A minibinder against a HicB family antitoxin

The starting design is a helical minibinder of 94 residues that lays its second and third helices against a type II toxin-antitoxin system HicB family antitoxin from Thermodesulfobacteriota. All structures and effects on binding here are computed estimates, not measurements.

Target sequence: MYYPATFNPHEDGRYDITFVDFPGCVSQGKNLEDALYKAAEVLTLHISGMLADGDALPTPSTLEAARQADEAEALEEADPLPEGTLWQYVLAKPSTRKTKAESPVRLSISLKPSIIEKIDAIAEDMGLTRSGIINVATRDYIRRMGM

Starting design: MSREEREEIERLLDEVYARYARHLERFGEAPGARFMADLMREMFDEVLEALDDPENGETRIRFLRLTLRELRKLDREWARKLRDDPRYRPYRRR

Structure prediction before any mutation:
Amino acid sequence: MYYPATFNPHEDGRYDITFVDFPGCVSQGKNLEDALYKAAEVLTLHISGMLADGDALPTPSTLEAARQADEAEALEEADPLPEGTLWQYVLAKPSTRKTKAESPVRLSISLKPSIIEKIDAIAEDMGLTRSGIINVATRDYIRRMGM
Amino acid sequence: MSREEREEIERLLDEVYARYARHLERFGEAPGARFMADLMREMFDEVLEALDDPENGETRIRFLRLTLRELRKLDREWARKLRDDPRYRPYRRR
């Protein structure tokens, strides 16, 4: 299933990713190659869940229609599209696996008071929960360990 | 990253999280709540990864603003579903 994706460049080489046909489907890539990969991932995730919910998929917009929709929104929001914005069809491959997205598991853990204080300060600064910060920090460590 | 950029990022993150929490509280057993949780997790991962680069304040702000715009579109779609879709009739307010 092919749908147009919108790729908004940043000066640092990153790209924001949206889909005119899928409100709320958003991601970001470190560069264009990474953004193309992440666009396929997030689109596949979004479509797979719509199908799991029994929703009909939208008819794909053409590239021209997607460009026109983004330009109209940019005008309405008084937020011009970045120079170098591009539109490209992205292939979604809905998974045949029945694995659902992970749900949080409640755990009771003990941490040093000094670590808890730092986590809570970061969470307050970012408007996140303690659990949110712990999940992200732990995932970053796991990623660095090659898992 | 400037103090003004940090304050704006905090404000935007608060709003992103508030919209996520509101969806989960209101629609926690609804089929679409799983999508919002996955989307928010992925967005938080992207933002937190970028926060280690103090020169990317503008990139973070633009991404968060774009995310909020998309979440507002999603909010409108869910409001329509709650109003019109028989599958969500039990969750409709009186």

On the binder's second helix, F35, L39 and M43 rest against target H46, G24 and V26, respectively. On the third, T59 and R62 meet target H10, F63 and L66 cover strand residues including target V26 and T18, and R69 pairs with target E73 and D79. Binder K81 and R87 form salt bridges with target D55. Each variant changes the best binder so far, called the parent sequence, and is compared with it.

Problem 1. Is the combination of D38E, M43I, E49D and D52P expected to enhance or reduce affinity?

Solution. It is expected to enhance it, and this variant becomes the parent sequence. On the second helix, branched I43 packs against target S27 and V42, whereas methionine lay on V26. E38 and D49 have no lasting contact, and loop residue P52 grazes target R14. The binder shifts, bringing M36 to target G49, M40 to target G24 and R72 into a salt bridge with target E77. No single change can be given the credit.

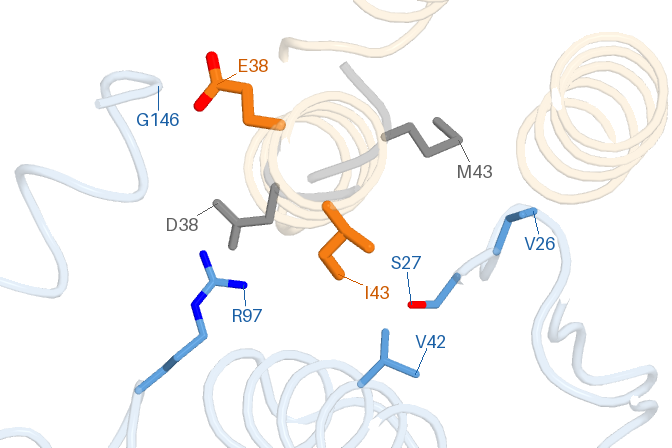
M43I and D38E with target V26, S27 and V42; old side chains are gray, new ones orange and target residues blue. Each close-up shows one of several predicted models, with close polar atoms joined by dashes; the text follows the consensus of the predictions, so the two can differ.

Problem 2. Is binding preserved in the variant with G32K, I43E and T59N?

Solution. No, predicted binding is reduced. Loop residue K32 gains a salt bridge with target D55, but N59 trades target H10 and D12 for R14 and Q28. E43 leaves target S27 and V42 to hydrogen-bond with H46. The new polar contacts may not repay the lost packing.

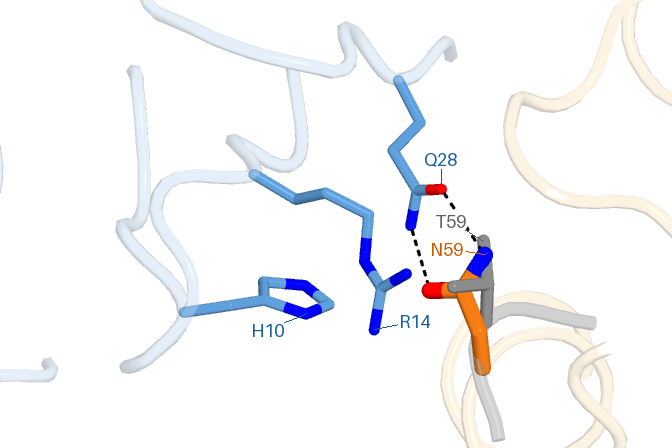
T59N with target H10, R14 and Q28.

Problem 3. How does the variant with R34K, I43L, N56E and R62L stack up against the parent sequence?

Solution. It falls behind in predicted binding. L43 keeps target V42 but loses S27, and L62 keeps target H10 but loses P82. Loop residue E56 puts a negative charge near target D12, which probably repels it. Position 34 stays out of contact.

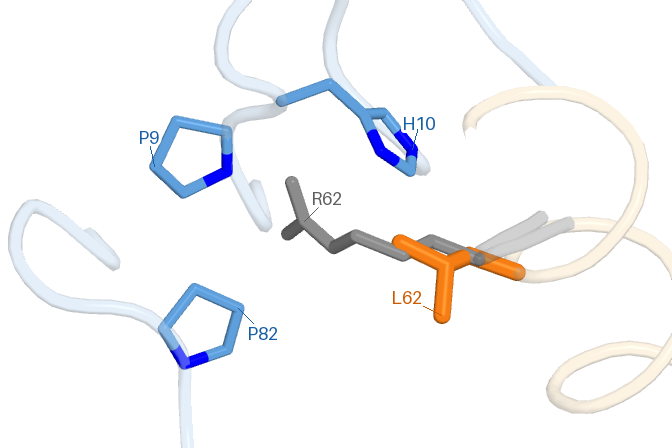
R62L with target P9, H10 and P82.

Problem 4. Weaker or stronger: the binder with P52Q, T59Q and R62F?

Solution. Much weaker, by prediction. F62 stays on target H10 but loses P82, and Q52 gives up a faint touch on target R14. Q59 retains target H10 and D12 and adds R14. These small differences do not explain so large a drop, though losing arginine's charge near acidic target residues may contribute.

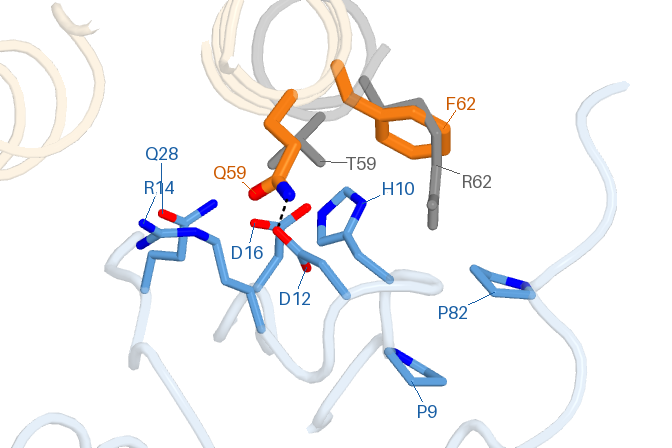
T59Q and R62F with target H10, D12, R14 and P82.

Problem 5. Do E38D, A50E and P52D together push affinity up or down?

Solution. Up, as modelled, and all three are carried forward, returning positions 38 and 52 to their starting residues. Neither aspartate holds the target. On the second helix, position 50 exchanges a backbone hydrogen bond to target R14 for a salt bridge with target K38. The binder also shifts, setting F63 on target Q28 and L66 on target V26, so charge pairing, packing or both could be responsible.

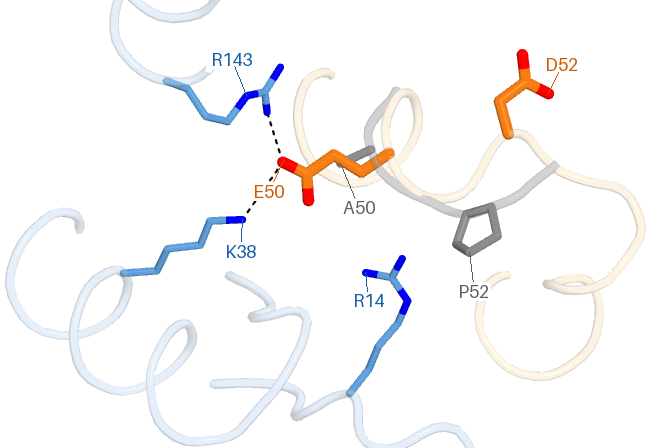
A50E and P52D with target R14, K38 and R143.

Problem 6. Is F44V expected to be affinity-enhancing or affinity-reducing?

Solution. It is expected to be enhancing, and V44 joins the parent sequence. The phenylalanine had no stable target contact in the parent sequence, and valine only brushes target V26. A smaller side chain may let the second helix settle better, but the contacts offer little explanation.

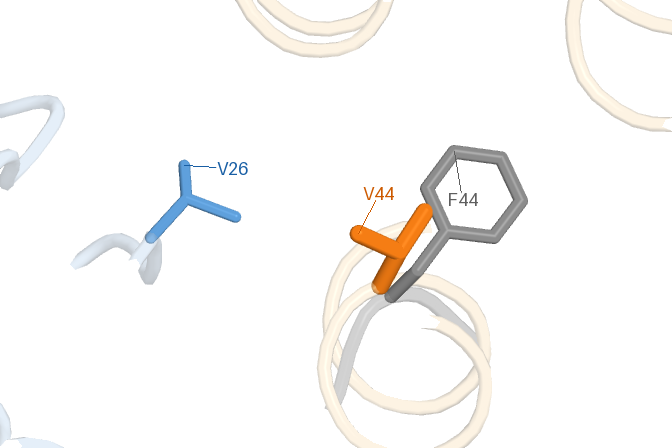
F44V with target V26.

Problem 7. Is binding preserved in the L66G variant?

Solution. No, it is predicted to fall sharply, and the binder cannot be placed reliably. From the third helix, L66 covered target D16, T18 and V26. Glycine has no side chain to fill that space and may also loosen the helix.

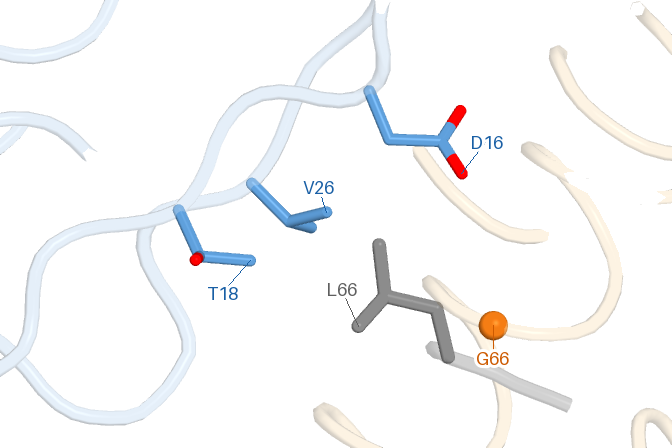
L66G with target D16, T18 and V26.

Problem 8. How does the variant with G32R, M36K and T59K compare with the parent sequence?

Solution. Its computed binding is behind. R32 rests on target D53 and K59 forms a salt bridge with target D12, but K36 abandons methionine's packing against target H46 and G49. Binder M40 also slips off target V26. Lost nonpolar contact on the second helix plausibly outweighs the added charge pair.

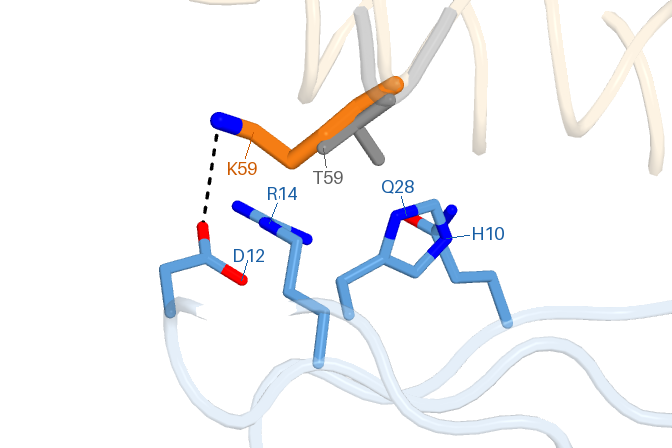
T59K with target H10, D12 and R14.

Problem 9. Weaker or stronger: the binder with D49E, E70K, R72M and Y88F?

Solution. It is predicted to be far weaker, with no dependable placement. On the third helix, E70 touched target T18 and hydrogen-bonded to the backbone of target G24, while R72 paired with target E77. Lysine reverses the first charge and methionine removes the second. These seem likelier causes than the conservative changes at 49 and 88, which had little or no contact.

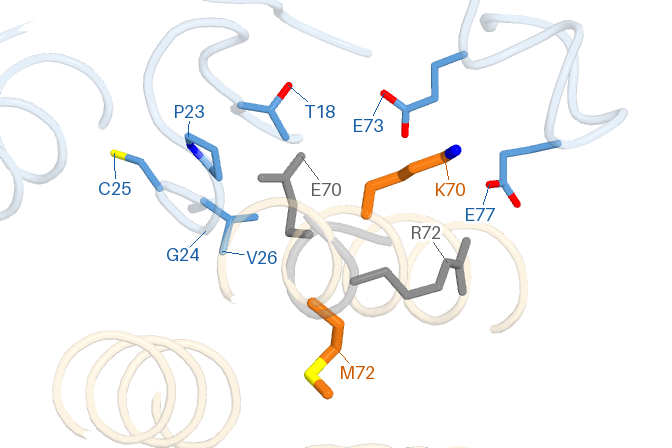
E70K and R72M with target T18, G24 and E77.

Problem 10. Which way do I43Q, D49Q and L66N move affinity?

Solution. Steeply down, in the prediction. Q43 keeps target V42 but loses S27, and Q49 stays out of contact. N66 hydrogen-bonds to target D16 in place of leucine's broader packing. Binder R62 gains a salt bridge with target D16, yet polar amides appear to be poor substitutes for the hydrophobic side chains.

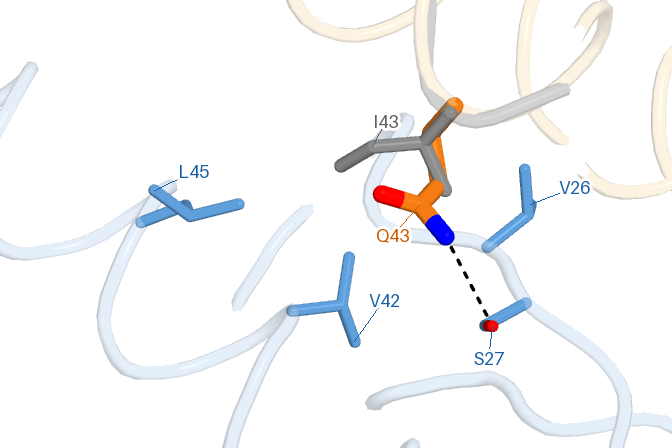
I43Q with target V26, S27, V42 and L45.

Problem 11. Should S2D, V44L, E50A and T59S be expected to enhance or reduce affinity?

Solution. They are expected to reduce it greatly. S59 stays on target H10 but loses the hydrogen bond to D12. Positions 44 and 50 had only glancing contacts in the parent sequence, and position 2 has none. The binder shifts, pulling M36 off target H46 and G49 and L39 off target L45, which may be the larger cost.

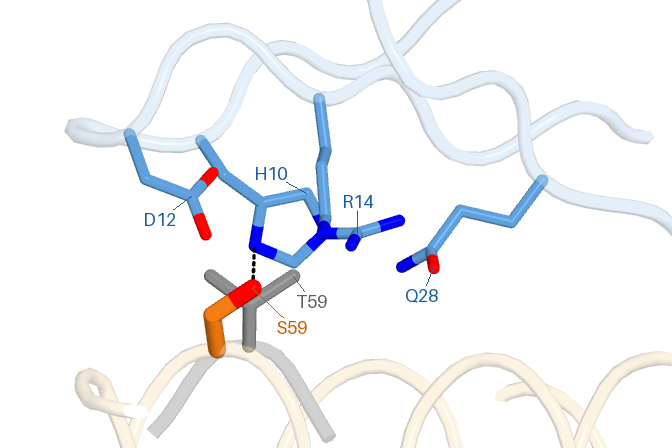
T59S with target H10, D12, R14 and Q28.

Problem 12. Is binding preserved with L39H, T59S, L74V and P86R?

Solution. No, modelled binding is much reduced. This time S59 keeps both target H10 and D12, while V74 and R86 make little or no contact. H39 leaves target L45 for V42 and the backbone of V26, and binder M36 and M40 lose packing. The more polar histidine may be unseating the second helix.

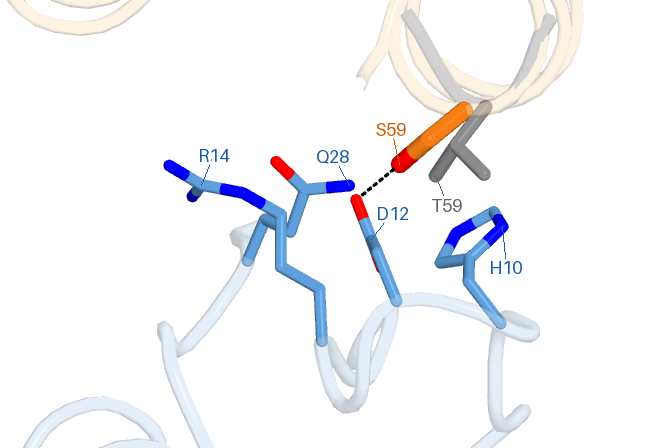
T59S with target H10, D12, R14 and Q28.

Problem 13. Where does the variant with R6L, M40Q, T59S and K81R stand against the parent sequence?

Solution. Far behind in predicted binding. Q40 loses methionine's hold on target G24 and V26, S59 loses its bond to target D12, and binder I43 comes off target S27 and V42. R81 preserves the salt bridge with target D55, and position 6 makes no contact. A polar residue at 40 is a reasonable suspect, though it is not tested alone.

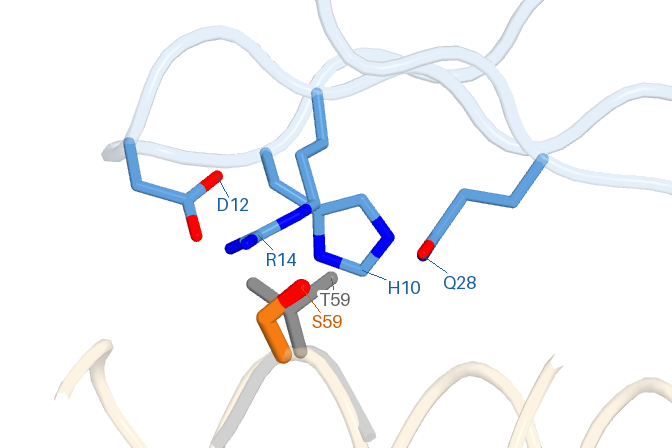
T59S with target H10, D12, R14 and Q28.

Problem 14. Weaker or stronger: the binder with R69G?

Solution. Much weaker, as computed, and its position on the target becomes uncertain. R69 reached from the third helix into an acidic patch, pairing with target E73 and D79 and lying against target E77. Glycine offers neither the charge nor the reach, and may destabilize the helix too.

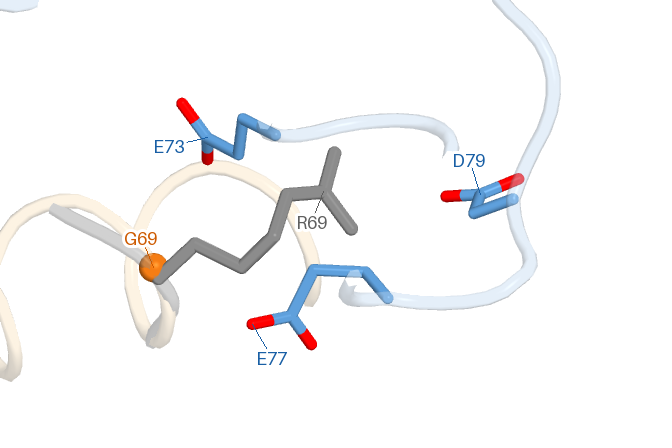
R69G with target E73, E77 and D79.

Problem 15. Do G32Q, E50M, E70F and R72F push affinity up or down?

Solution. Predicted affinity goes far down, and no trustworthy arrangement emerges. Binder G32 and E50 only skimmed the target. Phenylalanine cannot reproduce E70's hydrogen bond to target G24 or R72's salt bridge with target E77, so aromatic bulk probably suits these polar sites poorly.

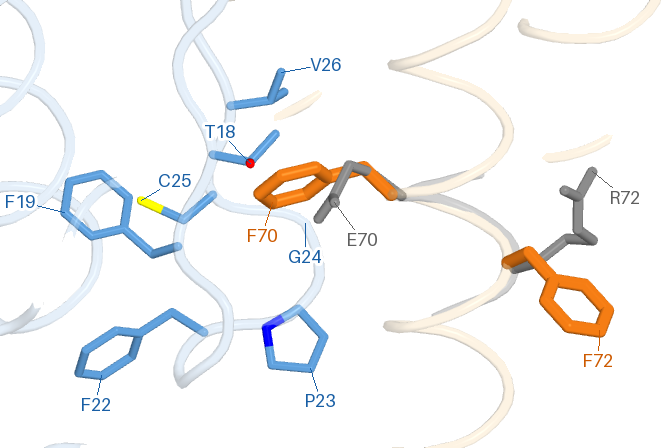
E70F and R72F with target T18, P23, G24 and V26.

Problem 16. Is the combination of L51F, F63N and E70D expected to enhance or reduce affinity?

Solution. A large reduction is expected, with no reliable bound structure. L51 lay against target R14 and Q28, and F63 against target V26 and Q28. Phenylalanine may crowd the first site, asparagine removes the ring from the second, and the shorter D70 may not reach the backbone of target G24. Their effects cannot be separated.

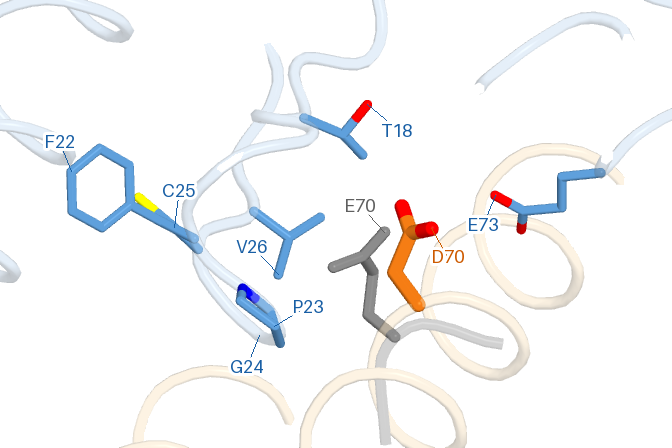
E70D with target T18, G24 and E73.

Problem 17. Is binding preserved in the R72E variant?

Solution. No, it is predicted to drop heavily, leaving the binder without a convincing placement. R72 formed a salt bridge from the third helix to target E77. Glutamate presumably turns that attraction into repulsion, and here the change is tested alone.

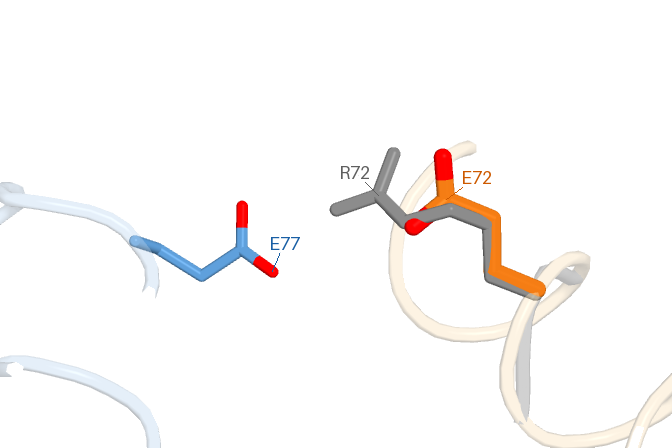
R72E with target E77.

The best design overall is the variant from Problem 6. It differs from the start by M43I, F44V, E49D and A50E, has a confidently modelled interface, and is predicted to bind far better.

Final design: MSREEREEIERLLDEVYARYARHLERFGEAPGARFMADLMREIVDEVLDELDDPENGETRIRFLRLTLRELRKLDREWARKLRDDPRYRPYRRR

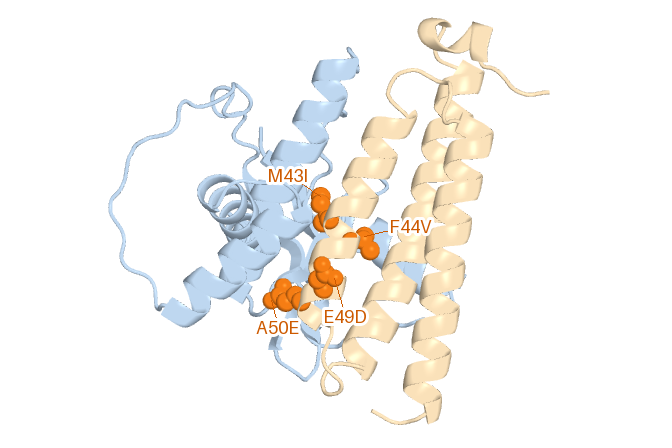
The final complex, with the target pale blue, the binder pale orange and side chains that differ from the start as orange spheres.

Against this target, the predictions favor a hydrophobic core of contacts. Binder M36, L39 and I43 meet the target helix spanning V42 to G49, while binder M40, V47, L51, F63 and L66 cover the strands around target T18, V26 and Q28. Single changes support leucine over glycine at 66 and valine over phenylalanine at 44. Evidence for the others comes from contacts and combined changes.

Around that core, they favor arginine at binder positions 69 and 72, facing target E73, E77 and D79, with each supported by a single change. The best design also keeps T59 and R62 at target H10, E70 at the backbone of target G24, and K81 and R87 at target D55. The predictions argue against glycine at binder 66 or 69 and negative charge at 72. Less directly, they discourage polar replacements in the core and the replacement of T59, R62 or E70, even when a variant gains a salt bridge along the way.